# Fitting a nanobody to an archaeal HTH domain

How can one binder satisfy a surface that mixes aromatic rings, charged side chains and exposed backbone? Nonpolar groups favor burial, while polar groups need partners to replace the water they lose. That is the problem posed by this site on an HTH iclR-type domain-containing protein from Candidatus Bathyarchaeota archaeon. All structures and binding outcomes here come from computer prediction, not experiment.

Target: MIKRRNIWRELEVGFGGGSKFRILLHLALHHKEAHTKYSLVRATGLRTPTVGEYLRTLVKLGWVKEYPFTPRTYQINIDHIVVKCFIDFLEKIKNIKGLATQ

Starting nanobody: QVQLQESGGGLVQAGGSLRLSCAVSGSTLRPDNMGWYRQAPGKQREFVASISLEGKTNYRDSVKGRFTISRDNAKNTVYLQMNSLKPEDTAVYYCNALIEIPDDPGRFRNYWGQGTQVTVSS

Numbering is sequential along each chain, with no antibody scheme. Each trial modifies the best design so far and is compared with it.

## Trial 1: tryptophan in place of Leu98

Problem. The binder's Leu98, in CDR3, rests against the target's Pro71. What does tryptophan do here?

Solution. Predicted affinity decreases sharply, and no reliable binding pose emerges. The indole is probably too large. Leucine stays.

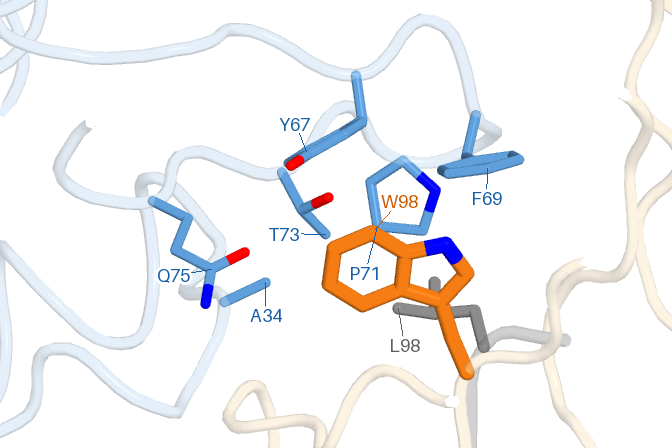
Tryptophan (orange, new) in place of Leu98 (gray, old), with target residues (blue) including Phe69 and Pro71. The close-ups each come from a single predicted structure, whose polar contacts are dashed; some don't hold up in repeat predictions, and the text doesn't count them.

## Trial 2: tyrosine in place of Arg109

Problem. The binder's Arg109, in CDR3, only grazes the target's Lys32 and Glu33. How does tyrosine compare?

Solution. Predicted affinity holds steady. Tyrosine packs against the target's Glu33, while contacts elsewhere are both gained and lost, perhaps cancelling out. Arginine stays.

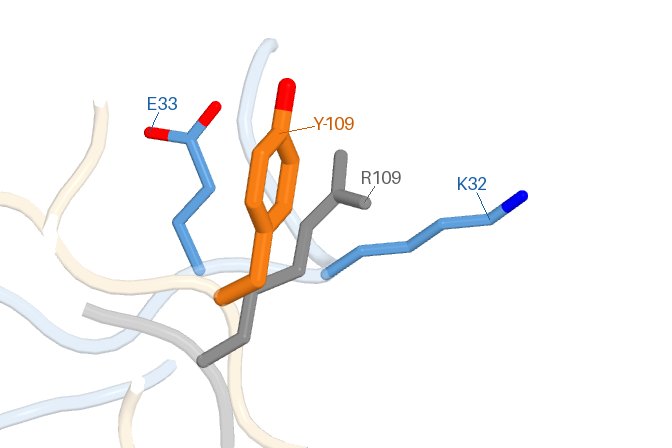
Tyrosine in place of Arg109, beside target Lys32 and Glu33.

## Trial 3: alanine in place of Ser52, lysine in place of Glu54, isoleucine in place of Asn96

Problem. The binder's Ser52 (CDR2) touches the target's Thr70; its Glu54 (CDR2) and Asn96 (CDR3) have no stable contacts. What follows from all three swaps?

Solution. Predicted affinity increases, and all three carry forward. Ala52 hardly reaches Thr70 and Lys54 stays unengaged, but Ile96 meets the target's Phe69. The binder's Tyr37 and Phe47 now touch the target's Tyr67 and Pro68, respectively, while contacts with its Pro71 fade. Covering an aromatic ring with isoleucine plausibly helps, though no swap is isolated.

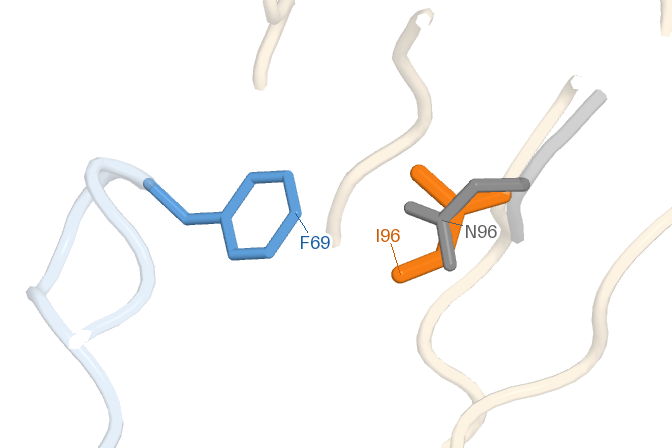
Isoleucine in place of Asn96, beside target Phe69.

## Trial 4: isoleucine in place of Arg107

Problem. The binder's Arg107, in CDR3, hydrogen-bonds to the target's His30, touches His35 and forms a salt bridge with Glu33. What happens with isoleucine?

Solution. The swap is predicted to be harmless. Isoleucine loses the polar bonds but packs against the target's Glu33 and His35, which may compensate. Arginine stays.

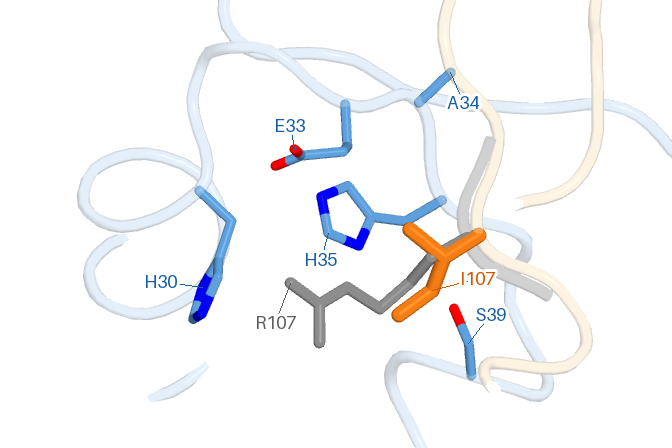
Isoleucine in place of Arg107, near target His30, Glu33 and His35.

## Trial 5: serine in place of Gly106

Problem. The backbone of the binder's Gly106, in CDR3, hydrogen-bonds to the target's Thr36 and Ser39. What does serine change?

Solution. Predicted affinity hardly moves. Both bonds give way to packing against the target's Ser39, suggesting that a small side chain can be accommodated. Glycine stays.

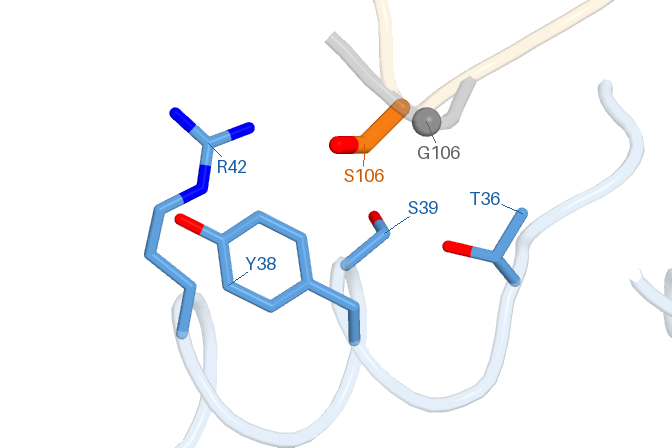
Serine in place of Gly106, near target Thr36 and Ser39.

## Trial 6: leucine in place of Ile101

Problem. The binder's Ile101, in CDR3, lies against the target's Glu33. Does its isomer leucine behave differently?

Solution. The two are comparable predicted binders. Leucine keeps the contact, so branching seems unimportant. Isoleucine stays.

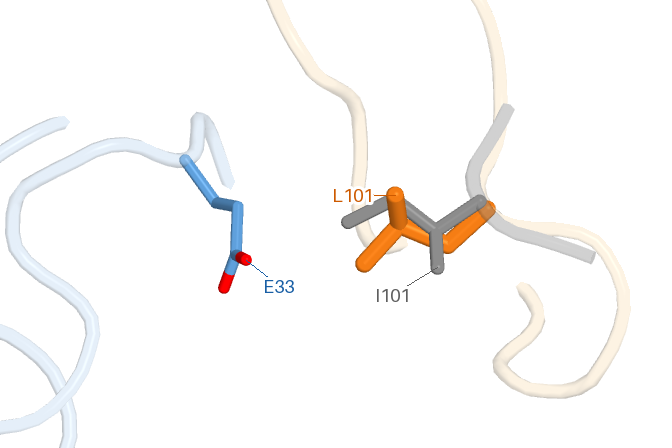
Leucine in place of Ile101, beside target Glu33.

## Trial 7: tryptophan in place of Pro105

Problem. The binder's Pro105, in CDR3, now just brushes the target's Ser39 and Arg42. How does tryptophan fare?

Solution. This is a poorer predicted binder, although tryptophan reaches the target's Tyr38. Losing proline's restraint on the loop may cost more than that contact earns. Proline stays.

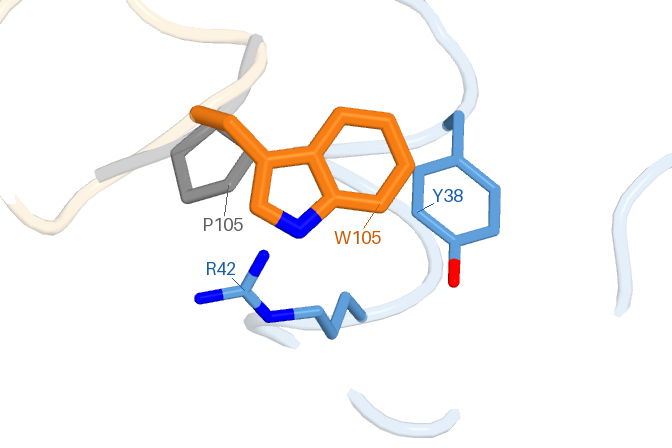
Tryptophan in place of Pro105, near target Tyr38 and Arg42.

## Trial 8: tryptophan in place of Ser50

Problem. The binder's Ser50, in CDR2, touches the target's Phe69 and hydrogen-bonds to the backbone of Pro68. What does an indole do here?

Solution. The swap is predicted to be very harmful, leaving no dependable pose. Tryptophan lacks serine's hydroxyl and probably crowds the target loop. Serine stays.

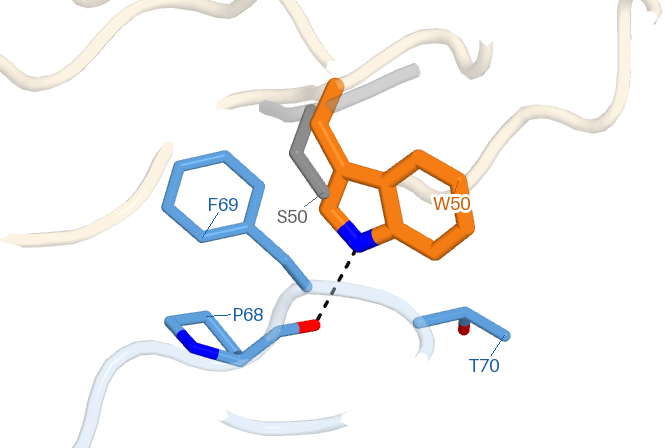
Tryptophan in place of Ser50, near target Pro68, Phe69 and Thr70.

## Trial 9: leucine in place of Arg107

Problem. The binder's Arg107 still engages the target's His30, Glu33 and His35. How does leucine compare?

Solution. Predicted affinity is essentially unchanged. Like isoleucine, leucine packs against the target's Glu33 and His35. The salt bridge appears dispensable, perhaps because water competes for it. Arginine stays.

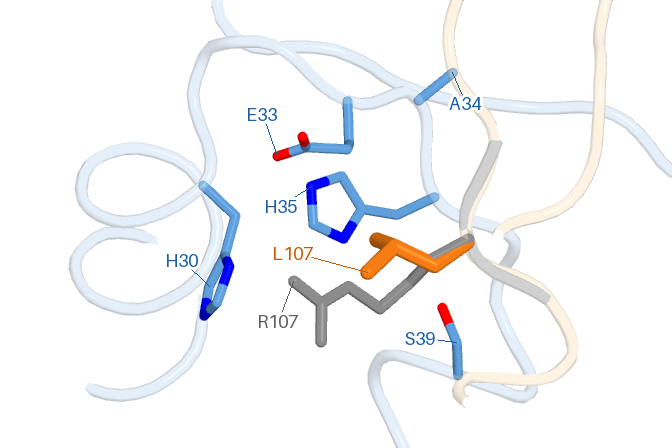
Leucine in place of Arg107, near target His30, Glu33 and His35.

## Trial 10: isoleucine in place of Asn110

Problem. The binder's Asn110, in CDR3, hydrogen-bonds to the target's Gln75. What comes of putting isoleucine there?

Solution. The result is a better predicted binder, and the swap is kept. Isoleucine packs against the target's Glu33, Ala34, Tyr67 and Gln75, while the binder's Tyr37 and Phe47 both gain contact with target Phe69. Broad nonpolar burial likely outweighs the lost bond.

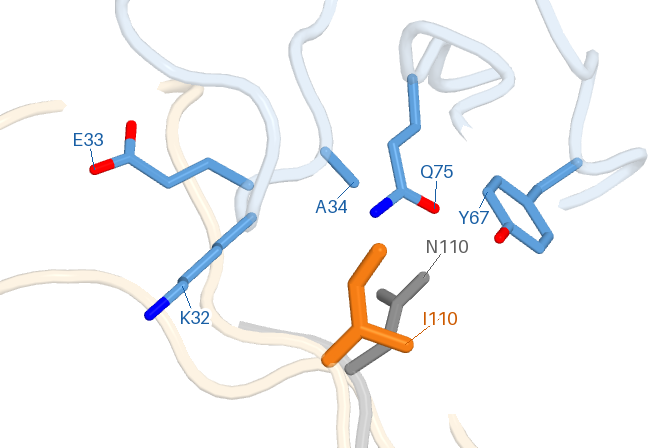
Isoleucine in place of Asn110, among target Glu33, Ala34, Tyr67 and Gln75.

## Trial 11: histidine in place of Asp104

Problem. The binder's Asp104, in CDR3, has no lasting target contact. Does histidine make a difference?

Solution. Predicted affinity increases, so histidine carries forward. It makes no lasting contact either, leaving the gain unexplained by contacts.

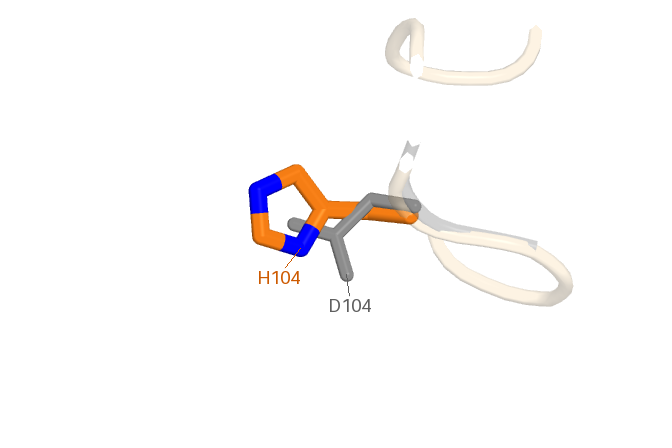
Histidine in place of Asp104, with no target residue close enough to draw.

## Trial 12: tyrosine in place of Asn58, asparagine in place of Ile96 and Ile110

Problem. The binder's Asn58, in CDR2, hydrogen-bonds to the target's Thr70 and Pro68 backbone. Its Ile96 touches target Tyr67 and Phe69, and its Ile110 spans target Glu33, Ala34, Tyr67 and Gln75. What do these swaps do together?

Solution. Predicted affinity decreases, and none is kept. Tyr58 packs against the target's Phe69 and Thr70, retaining only the Thr70 bond. Asn96 disengages, and Asn110 merely bonds to target Gln75. Lost nonpolar packing is a likely cause, consistent with trial 10, but tyrosine's share is unknown.

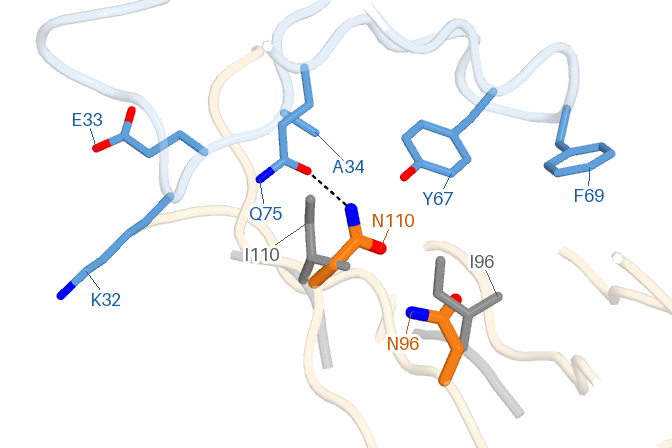
Asparagine in place of Ile96 and Ile110, near target Tyr67, Phe69 and Gln75.

## Trial 13: asparagine in place of Gly106

Problem. The binder's Gly106 bonds through its backbone to the target's Thr36 and Ser39. How does asparagine fare?

Solution. The swap is predicted to be harmful. Asparagine preserves both bonds, adds another to the target's Thr36 and touches Tyr38, so contacts alone do not explain the loss. Since serine is tolerated, the larger amide may strain the fit. Glycine stays.

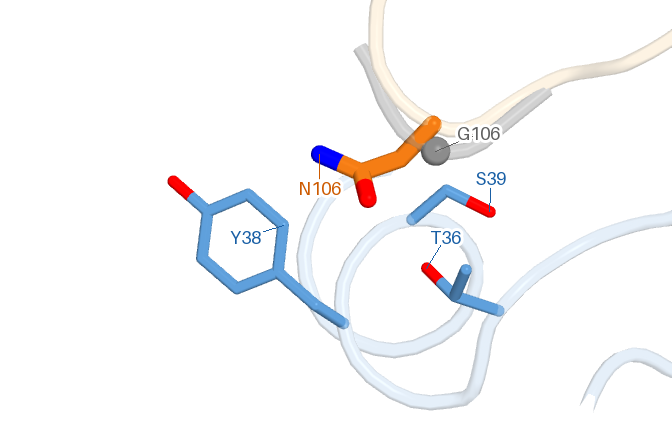
Asparagine in place of Gly106, near target Thr36, Tyr38 and Ser39.

## Trial 14: tyrosine in place of Asn33, aspartate in place of Asn58, isoleucine in place of Leu98

Problem. The binder's Asn33, in CDR1, touches the target's Phe69 and bonds to the Thr70 backbone. Its Asn58 bonds to target Pro68 and Thr70, and its Leu98 now touches target Ala34, Phe69 and Thr73. What is the combined effect?

Solution. This is a much poorer predicted binder, and all three swaps are dropped. Tyr33 keeps its contacts, but Asp58 loses both bonds and Ile98 retains only target Phe69. The binder's Tyr37 and Phe47 also lose aromatic contacts. Aspartate cannot donate a hydrogen bond to a backbone carbonyl, which may contribute, though no single swap can be blamed.

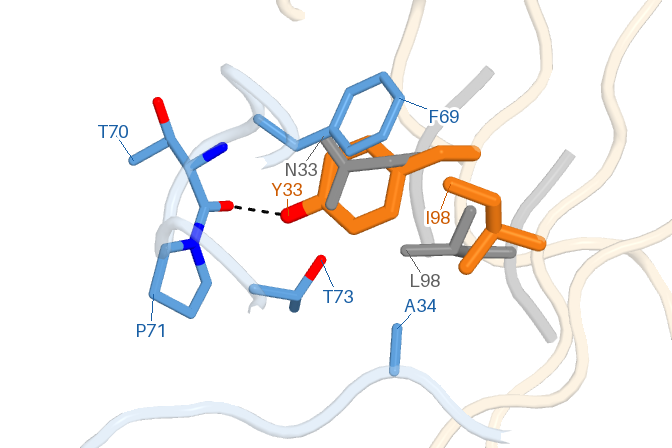
Tyrosine in place of Asn33 and isoleucine in place of Leu98, near target Ala34, Phe69, Thr70 and Thr73.

## Trial 15: tyrosine in place of Phe108

Problem. The binder's Phe108, in CDR3, pairs backbones with the target's Ala34 and packs against Ala34, Thr36 and Thr73. Does an added hydroxyl matter?

Solution. It is predicted to be harmless. Tyrosine makes the same contacts, so the shared ring and backbone probably do the work. Phenylalanine stays.

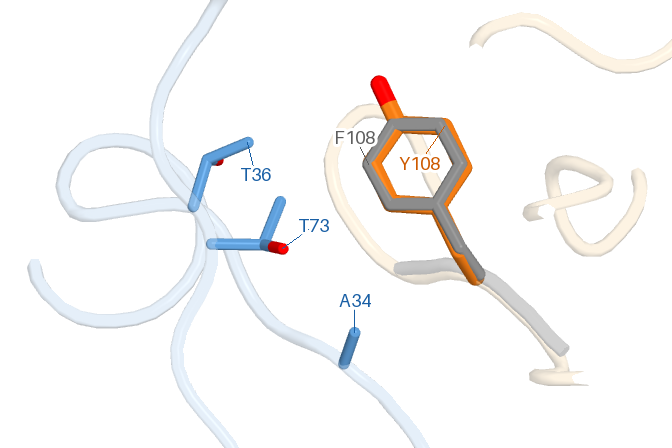
Tyrosine in place of Phe108, beside target Ala34, Thr36 and Thr73.

## Trial 16: tyrosine in place of Lys56

Problem. The binder's Lys56, in CDR2, leans on the target's Thr70. What does tyrosine change?

Solution. Predicted affinity stays level. Tyrosine touches the same residue, suggesting that this contact needs no charge. Lysine stays.

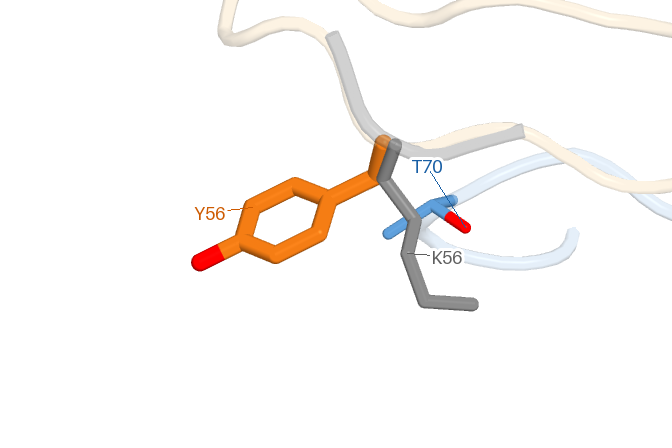
Tyrosine in place of Lys56, beside target Thr70.

## Trial 17: leucine in place of Ile101

Problem. The binder's Ile101 still touches the target's Glu33. How does leucine fare now that positions 104 and 110 have changed?

Solution. Again, predicted affinity barely shifts. The contact persists, apparently served by either isomer. Isoleucine stays.

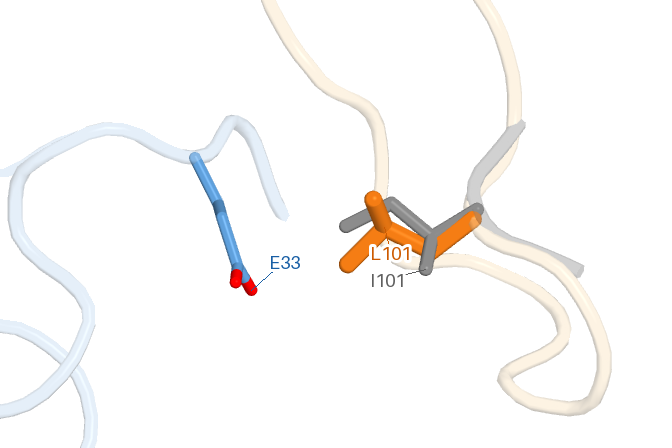
Leucine in place of Ile101, next to target Glu33.

## Trial 18: serine in place of Asp103

Problem. The binder's Asp103, in CDR3, makes no consistent target contact. What does serine do?

Solution. The swap is predicted to be neutral, and serine is equally unengaged. Removing a negative charge from this loop is thus not always helpful in the predictions. Aspartate stays.

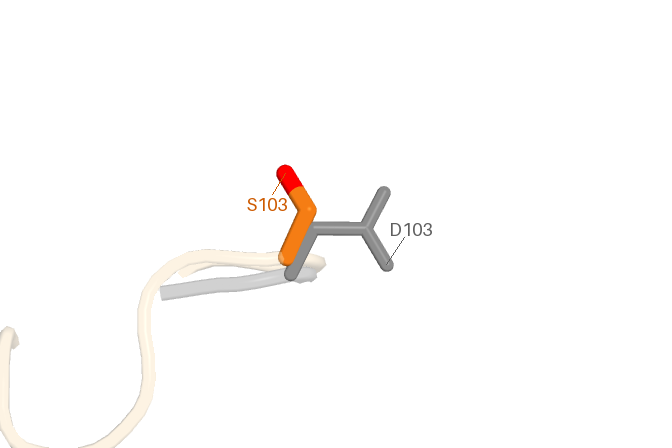
Serine in place of Asp103, with no target residue close enough to draw.

## What this target wants from a binder

The best design comes from trial 11 and carries Ala52, Lys54, Ile96, His104 and Ile110. It is a far better predicted binder than the start, with a confidently modelled interface.

Final nanobody: QVQLQESGGGLVQAGGSLRLSCAVSGSTLRPDNMGWYRQAPGKQREFVASIALKGKTNYRDSVKGRFTISRDNAKNTVYLQMNSLKPEDTAVYYCIALIEIPDHPGRFRIYWGQGTQVTVSS

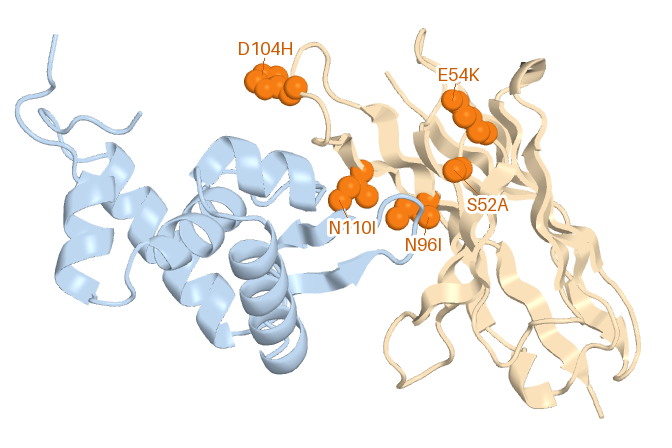
The final complex, with the target pale blue, the binder pale orange and side chains that differ from the start as orange spheres.

The predictions favor nonpolar cover over the target's Tyr67, Phe69 and Ala34. The binder supplies it through framework Tyr37 and Phe47 and CDR3 Ile96, Leu98 and Ile110, with the clearest evidence for isoleucine at 110. Compact polar residues, the binder's Asn33, Ser50 and Asn58, bond to the target's Pro68–Thr70 loop.

Along the target's Ala34–Ser39 stretch, the predictions favor glycine or serine at binder position 106, accept either phenylalanine or tyrosine at 108, and prefer proline to tryptophan at 105. Binder positions 56, 101, 103, 107 and 109 tolerate the swaps tried, and histidine is favored over aspartate at 104 for unclear reasons.

They disfavor tryptophan at binder positions 50 and 98, asparagine at 106, and the combination of Tyr33, Asp58 and Ile98. Extra contacts alone do not guarantee higher predicted affinity.